# Side-chain requirements for a minibinder against a DUF2190 family protein

The site on this DUF2190 family protein from Sporomusaceae poses a mixed chemical problem. Its strands and loops place greasy side chains beside charged groups and exposed backbone, so a binder must cover nonpolar surface without stranding polar atoms. The starting design is a 63-residue minibinder with three helices. All structures and binding effects here are computed estimates that await experimental confirmation.

Target sequence: MAKEFTFMQDDRSIDYTATADIVVGQVIPLGKICGIALTNIANGATGAVLLEGIGTCPSATGVNWGIGDELFWDDTANKITNVSTSNTHIGYAMNVKATADTTATVLLNY

Starting binder: MSVEELNKLYQSEDIEGFKEAFKEFNKENAKAKGKEVDEEALEKFLKKIEKKMKEKKKRKRRR

In silico complex, binder last:
């Protein structure tokens, strides 16, 4: 076992110290960008937050967008939107989103 | 094609696998919504993703 590789933090994630209880999969606004919790993180604890990757999140209804469009996180509604005003950049659309769709697939922080 | 599998290909920097999976993902999703894939937008975005993946791979090799 002495010759096992040392595990290193992935360049696509950071260590994040929570200021409230965080559940795995939660979107975390980090100021200019968003990250995704890779584990449950108790208040005051440190855990991994993904900064780049592909996932599915709740989406606003009544809006649509195309492949590759820039997307934002509405932290009040806890949903992805294509409206930039007062929202945080999260990434880009992996596929077309119809107005009635309630989820969206995003490339996080491309 | 599942989102989880698509992410695994992206994270592993399997560029050719990702390209095929991304195209299949979009075909399946458009069909489910009764739509055709916007091939021009798909290829444009895929080319940008591929370029980013190649640059990351090249940078790792050089250190």
């Amino acid at each position: 076992m002495a010759k096992e590789f040392t595990f290193m933090q992935d360049d696509r994630s950071i260590d994040y110290t929570a200021t409230a209880d965080i559940v795995v999969g939660q979107v975390i606004p980090l100021g200019k960008i968003c990250g995704i919790a890779l584990t449950n993180i108790a208040n005051g604890a440190t855990g991994a937050v993904l900064l780049e990757g592909i996932g599915t999140c709740p989406s606003a209804t009544g809006v649509n967008w195309g492949i590759g469009d820039e997307l934002f996180w509405d932290d009040t509604a806890n949903k992805i939107t294509n409206v930039s005003t007062s929202n945080t950049h999260i990434g880009y659309a992996m596929n077309v989103k119809a107005t009635a769709d309630t989820t969206a697939t995003v490339l996080l922080n491309y | 094609m599942s989102v989880e599998e698509l992410n695994k290909l992206y994270q592993s920097e399997d560029i050719e696998g990702f390209k095929e999976a991304f195209k299949e993902f979009n075909k399946e999703n458009a069909k489910a919504k009764g739509k055709e894939v916007d091939e021009e937008a798909l290829e444009k975005f895929l080319k940008k993703i591929e370029k980013k993946m190649k640059e990351k791979k090249k940078r790792k090799r050089r250190r």

Each mutant is made from, and compared with, the best design so far, called the parent. All mutations are in the binder.

## The nonpolar center and its flanking loop

The first mutant is F18E+F45W. Binder Phe18, in helix 2, packs on target Ile54 and Met94, while Phe45, in helix 3, lies against target Ile67, Gly68, Tyr92, Met94, Leu107 and Tyr110. Carrying both mutations, the binder is predicted to bind far worse than the parent. No reliable pose emerges, but a carboxylate on nonpolar surface and an oversized ring are both plausible causes.

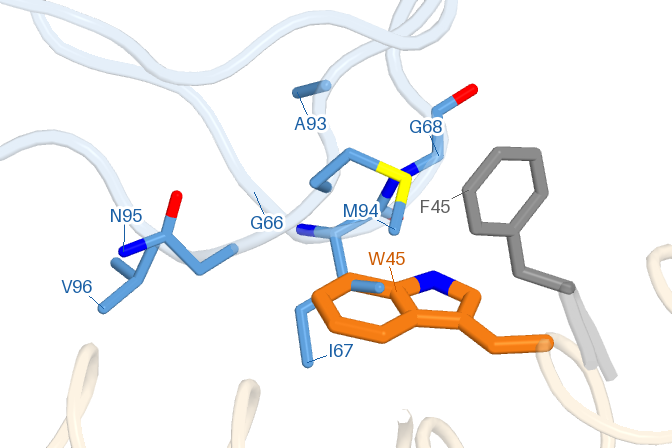
F45W, overlaid on the parent's pose, near target Ile67, Gly68 and Met94, with the old side chain gray, the new one orange and target residues blue. Dashes in these pictures mark polar contacts in a single prediction; the discussion ignores those that don't recur across predictions.

L6V+F45W pairs the same tryptophan with a change at Leu6, which packs on target Met94 from helix 1. The predicted effect on binding is detrimental. Val6 only grazes the target, and Trp45 keeps target Ile67, Gly68 and Tyr92 but loses Met94, Leu107 and Tyr110. The larger ring apparently covers this patch less well.

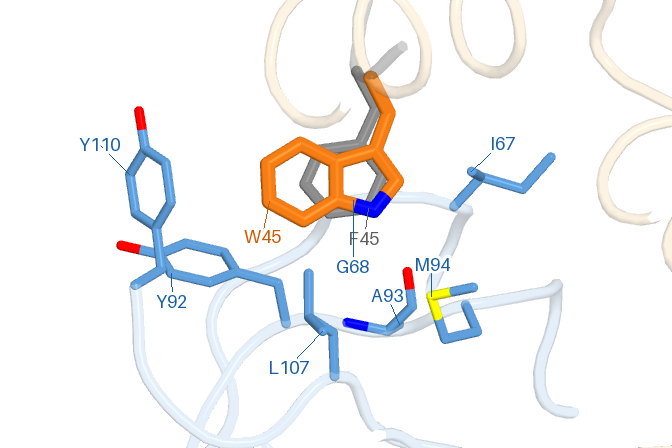
F45W with target Ile67, Tyr92, Met94 and Leu107.

F25L+K33E alters helix 2. Phe25 rests on target Met94, Asn95 and Thr105, and Lys33 hydrogen-bonds to the target's Val96 backbone and forms a salt bridge with its Asp101. The pair renders the binder less potent in the prediction. Leu25 scarcely reaches the surface, and Glu33 puts a negative charge near target Asp101, probably replacing attraction with repulsion.

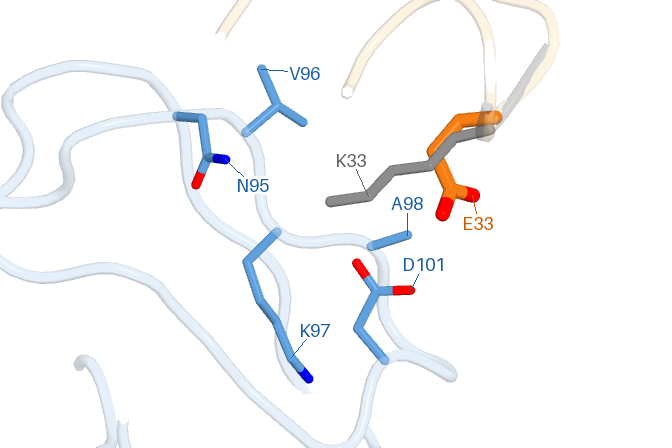
K33E with target Val96 and Asp101.

L6F+K33R enlarges the residue on target Met94 and keeps a positive charge facing target Asp101. Predicted binding after these mutations is worse than that of the parent. Phe6 adds target Ile54, and Arg33 retains the salt bridge but loses the hydrogen bond to target Val96. Charge alone may not suffice here, although contacts also shift elsewhere.

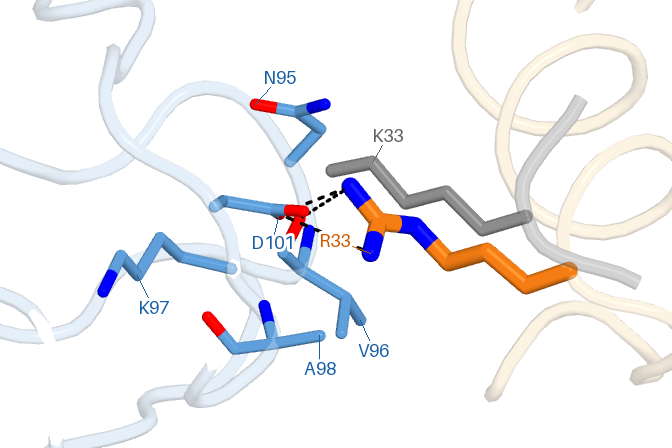
K33R with target Asn95, Val96 and Asp101.

## The Ile54 strand and the Met94 loop

In N7F+L42E, the residues replaced are Asn7, which hydrogen-bonds from helix 1 to the backbone of target Ile54, and Leu42, which packs on target Ile67 from helix 3. Modelled engagement of the target wanes sharply. Phe7 lies on target Gly53 and Ile54 but cannot make the hydrogen bond, and Glu42 has no stable contact. Each position likely receives the opposite of the chemistry its partner favors.

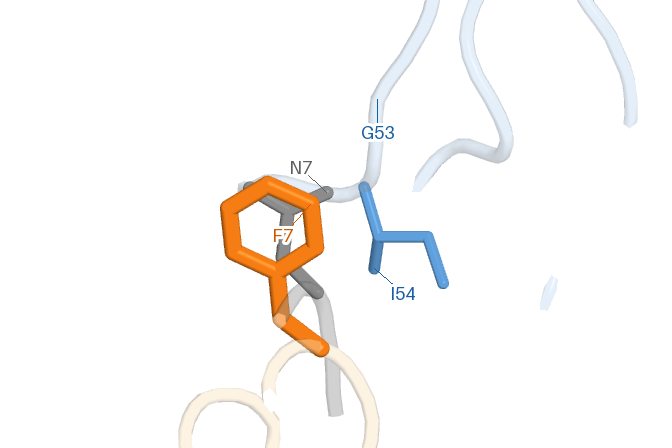
N7F with target Gly53 and Ile54.

Y10Q+N26K changes two residues that combine packing with hydrogen bonding. Tyr10, in helix 1, bonds to target Glu52 and covers Gly53, Ile54 and Leu107. Asn26, in helix 2, bonds to the target's Met94 backbone and packs on its Ile67 and Asn95. The predicted outcome is a large loss of binding. Without a dependable pose, the missing ring and the lost backbone bond remain only candidate causes.

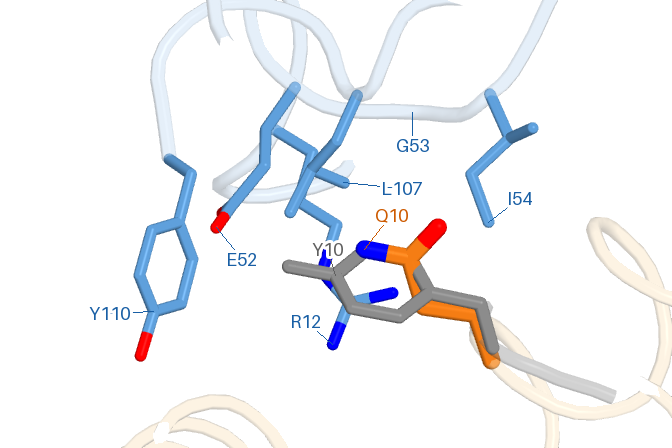
Y10Q, overlaid on the parent's pose, with target Glu52, Ile54 and Leu107.

F25N+N26S shrinks the neighboring residues that meet target Met94 and Asn95. With these mutations, the binder is expected to bind worse than the parent. Asn25 hydrogen-bonds to target Asn95, but binder Asn29 loses its own bond to that residue, and Ser26 makes only marginal contact. The new polar link probably cannot replace the ring's packing and the backbone bond.

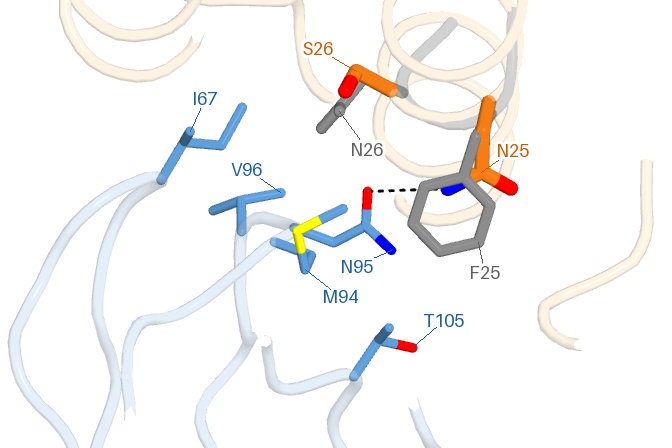
F25N+N26S with target Ile67, Met94, Asn95 and Thr105.

## Helix 1 and the patch around Tyr92

Q11G+F45W replaces the central phenylalanine together with Gln11, which hydrogen-bonds from helix 1 to target Arg12 and the backbone of Glu52. The computed effect on binding is unfavorable. Gly11 gives up those bonds and may loosen the helix. Trp45 gains a bond to the backbone of target Ala93 but again loses Met94, Leu107 and Tyr110.

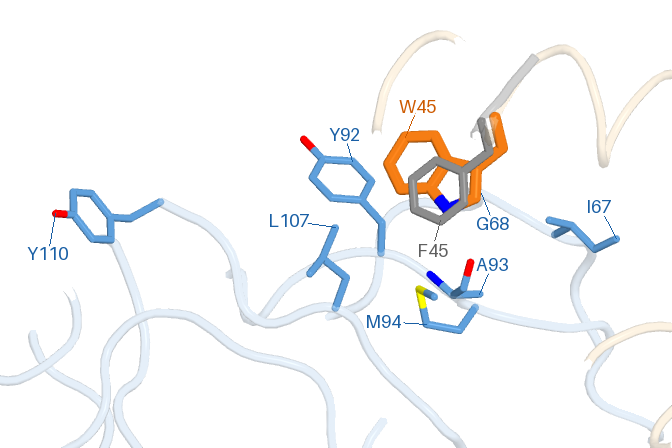
F45W with target Ile67, Tyr92, Ala93 and Met94.

Y10F+F45M removes the hydroxyl that bonds to target Glu52 and swaps the ring on the Tyr92 patch for a flexible chain. The pair leaves the binder neither more nor less potent in the prediction, and the parent is retained. Phe10 preserves the tyrosine's packing, while Met45 holds target Ile67, Gly68, Tyr92 and Leu107, and binder Ile49 picks up target Met94. The hydroxyl thus appears dispensable, and methionine seems able to adapt to the patch.

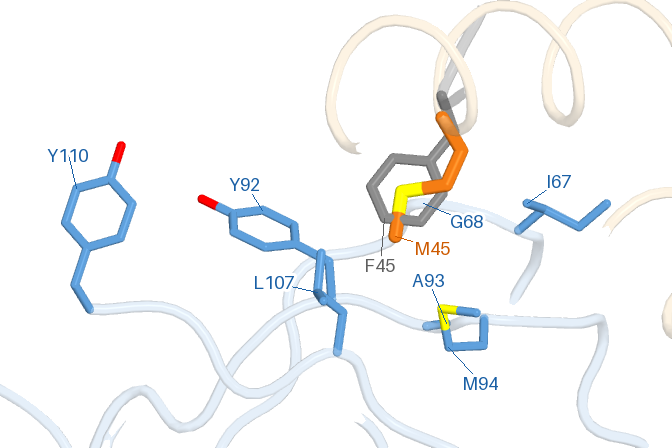
F45M with target Ile67, Gly68, Tyr92 and Leu107.

V3Y+F45W enlarges both Phe45 and Val3, which sits on target Ile54, Gly55 and Thr105 at the start of helix 1. Expected binding after these changes is worse than the parent's. Tyr3 trades target Thr105 for Thr56, and Trp45 bonds to the target's Ala93 backbone but misses Met94 and Tyr110. Every tryptophan mutant at position 45 fares poorly, suggesting a poor fit, though none isolates that mutation.

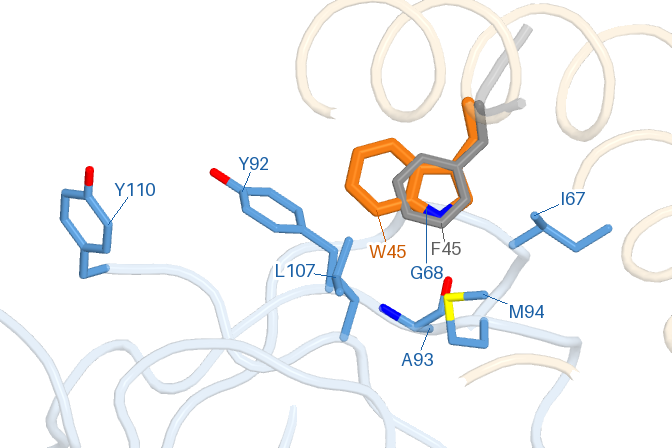
F45W with target Tyr92, Ala93, Met94 and Leu107.

## Helix 3 and the rim near Glu52

K52I+R63Q changes binder Lys52, which forms a salt bridge with target Glu52 and packs on target Tyr110, and the terminal Arg63, which has no lasting contact. Predicted engagement of the target intensifies, and this mutant becomes the parent. Ile52 keeps the Tyr110 contact, and Gln63 stays unengaged. Binder Lys56 now packs on target Glu52 as well as pairing with it, and Phe45 adds target Ala93. Isoleucine may suit the aromatic neighbor while Lys56 satisfies the acid, but either mutation could contribute.

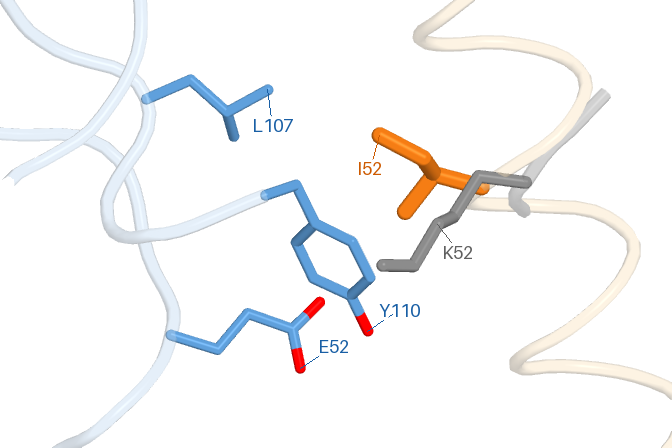
K52I with target Glu52, Leu107 and Tyr110.

F18W+K56N alters Phe18, now packed on target Ile54, and Lys56, which pairs with target Glu52 but also lies near the like-charged target Arg12. The computed outcome is a loss of binding. Trp18 adds target Met94, whereas Asn56 hardly reaches either charged residue, and binder Ile52 leaves target Tyr110. With Lys52 already gone, losing this salt bridge may outweigh any relief of repulsion.

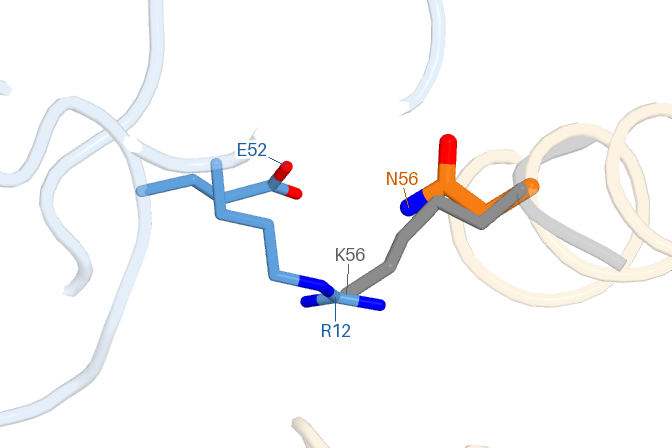
K56N with target Arg12 and Glu52, the parent binder overlaid on the mutant's pose.

## The Asn95 loop and the Ile67 patch

N26D+N29L replaces the helix 2 amides that hydrogen-bond to the target's Met94 backbone and Asn95, respectively. Carrying this pair, the binder is predicted to bind much worse than the parent. Asp26 merely brushes target Ile67, and Leu29 packs on target Asn95 without bonding. Neither side chain can normally donate a hydrogen bond, which likely leaves the loop's polar groups unsatisfied.

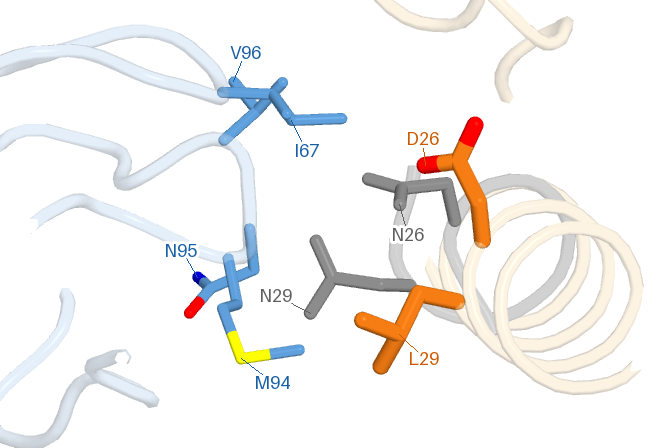
N26D+N29L with target Ile67, Met94 and Asn95.

Q11D+L42S changes Gln11, which in this parent only skims target Asp10, Glu52 and Gly53, and Leu42, which covers target Ile67. The predicted effect on binding is strongly detrimental. Asp11 gains a salt bridge with target Arg12, but Ser42 nearly loses Ile67. Lost nonpolar packing is a plausible cause, as is placing an acid near the target's own acids.

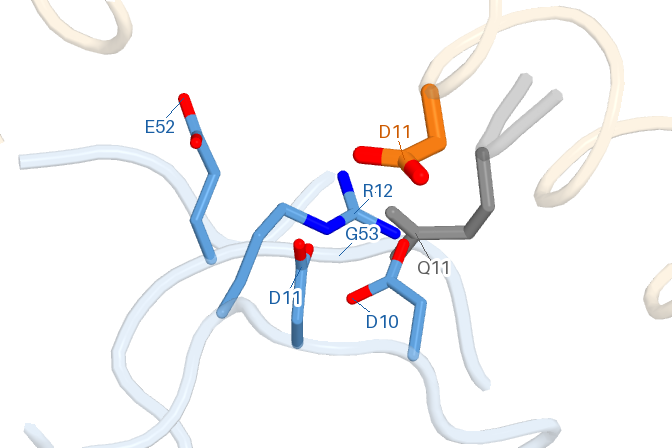
Q11D with target Asp10, Arg12 and Glu52.

Y10A+F45N removes the ring over target Ile54 and Leu107 and the ring spanning target Ile67, Tyr92 and Met94. These mutations render the binder far less potent in the prediction. No credible pose is found. The contrast with Y10F+F45M suggests that at least one of these positions needs a large nonpolar side chain.

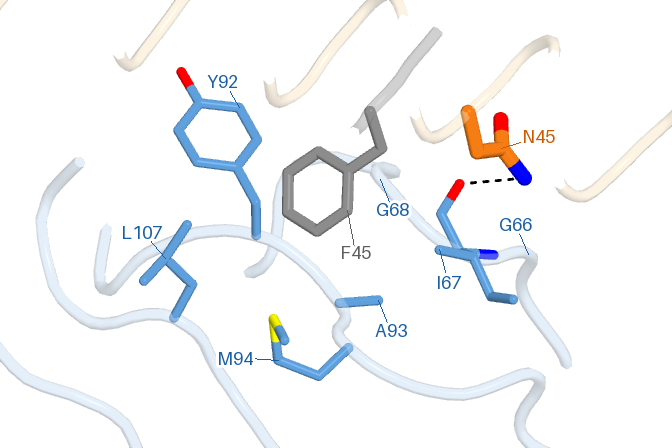
F45N with target Ile67, Tyr92, Met94 and Leu107.

L42I+F45Y makes conservative changes to the helix 3 residues that share target Ile67. Modelled binding after the exchange is far worse than that of the parent. Ile42 makes only glancing contact, and Tyr45 loses target Ala93 and Leu107. Altered branching or a hydroxyl in a nonpolar patch may disturb the fit, though the contacts do not fully explain so large an effect.

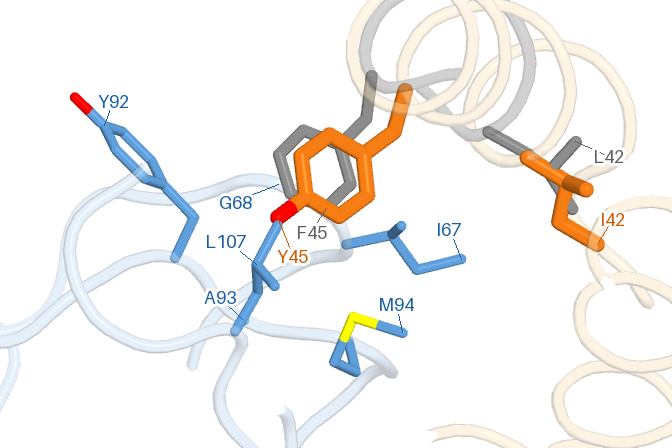
L42I+F45Y with target Ile67, Tyr92, Ala93 and Leu107.

## The edge near Asp10

Q11N+K60R shortens Gln11, with its light touch on target Asp10, Glu52 and Gly53, and replaces Lys60, a helix 3 residue without a stable target contact. Computed engagement of the target strengthens, and both mutations are kept. Neither new residue contacts the target consistently, although binder Lys48 gains a hydrogen bond to the backbone of target Tyr110. The contacts offer no clear explanation for the gain.

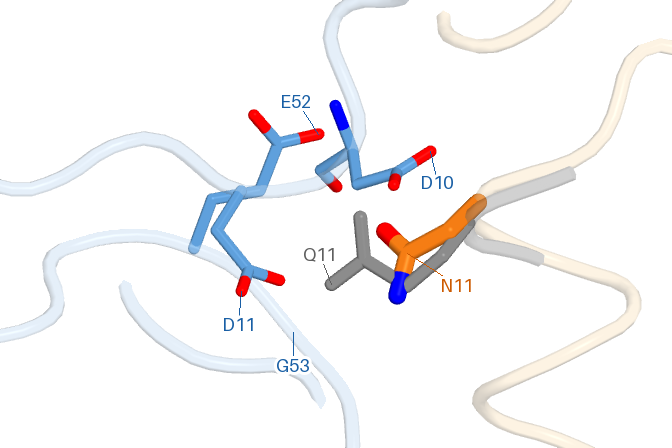
Q11N with target Asp10, Glu52 and Gly53.

## The complete interface

The best design carries Q11N+K52I+K60R+R63Q. It is predicted to bind far better than the starting design, with a confidently modelled interface.

Final binder: MSVEELNKLYNSEDIEGFKEAFKEFNKENAKAKGKEVDEEALEKFLKKIEKIMKEKKKRRRRQ

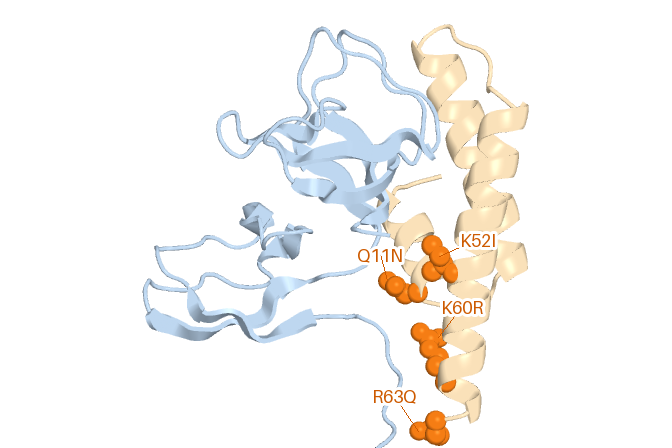
The final complex, with the target pale blue, the binder pale orange and side chains that differ from the start as orange spheres.

Because mutations come in pairs, preferences at single positions are inferences. The predictions favor nonpolar cover over target Ile54, Ile67, Tyr92, Met94 and Leu107. The binder supplies it through an aromatic ring at 10, phenylalanines at 18, 22 and 25, leucine at 42 and phenylalanine at 45, with Val3 and Ile49 alongside. Phe10 and Met45 are tolerated together.

Around this center, the predictions favor asparagines at binder positions 7, 26 and 29, which bond to the target's Ile54 backbone, Met94 backbone and Asn95. Lysines at 33 and 56 pair with target Asp101 and Glu52, and isoleucine at 52 suits target Tyr110.

The changes to avoid, on these predictions, are tryptophan or tyrosine at 45, small or polar replacements for the central packing residues, loss of the asparagine hydrogen bonds, and an acid facing target Asp101. A new hydrogen bond or salt bridge does not appear to make up for lost packing.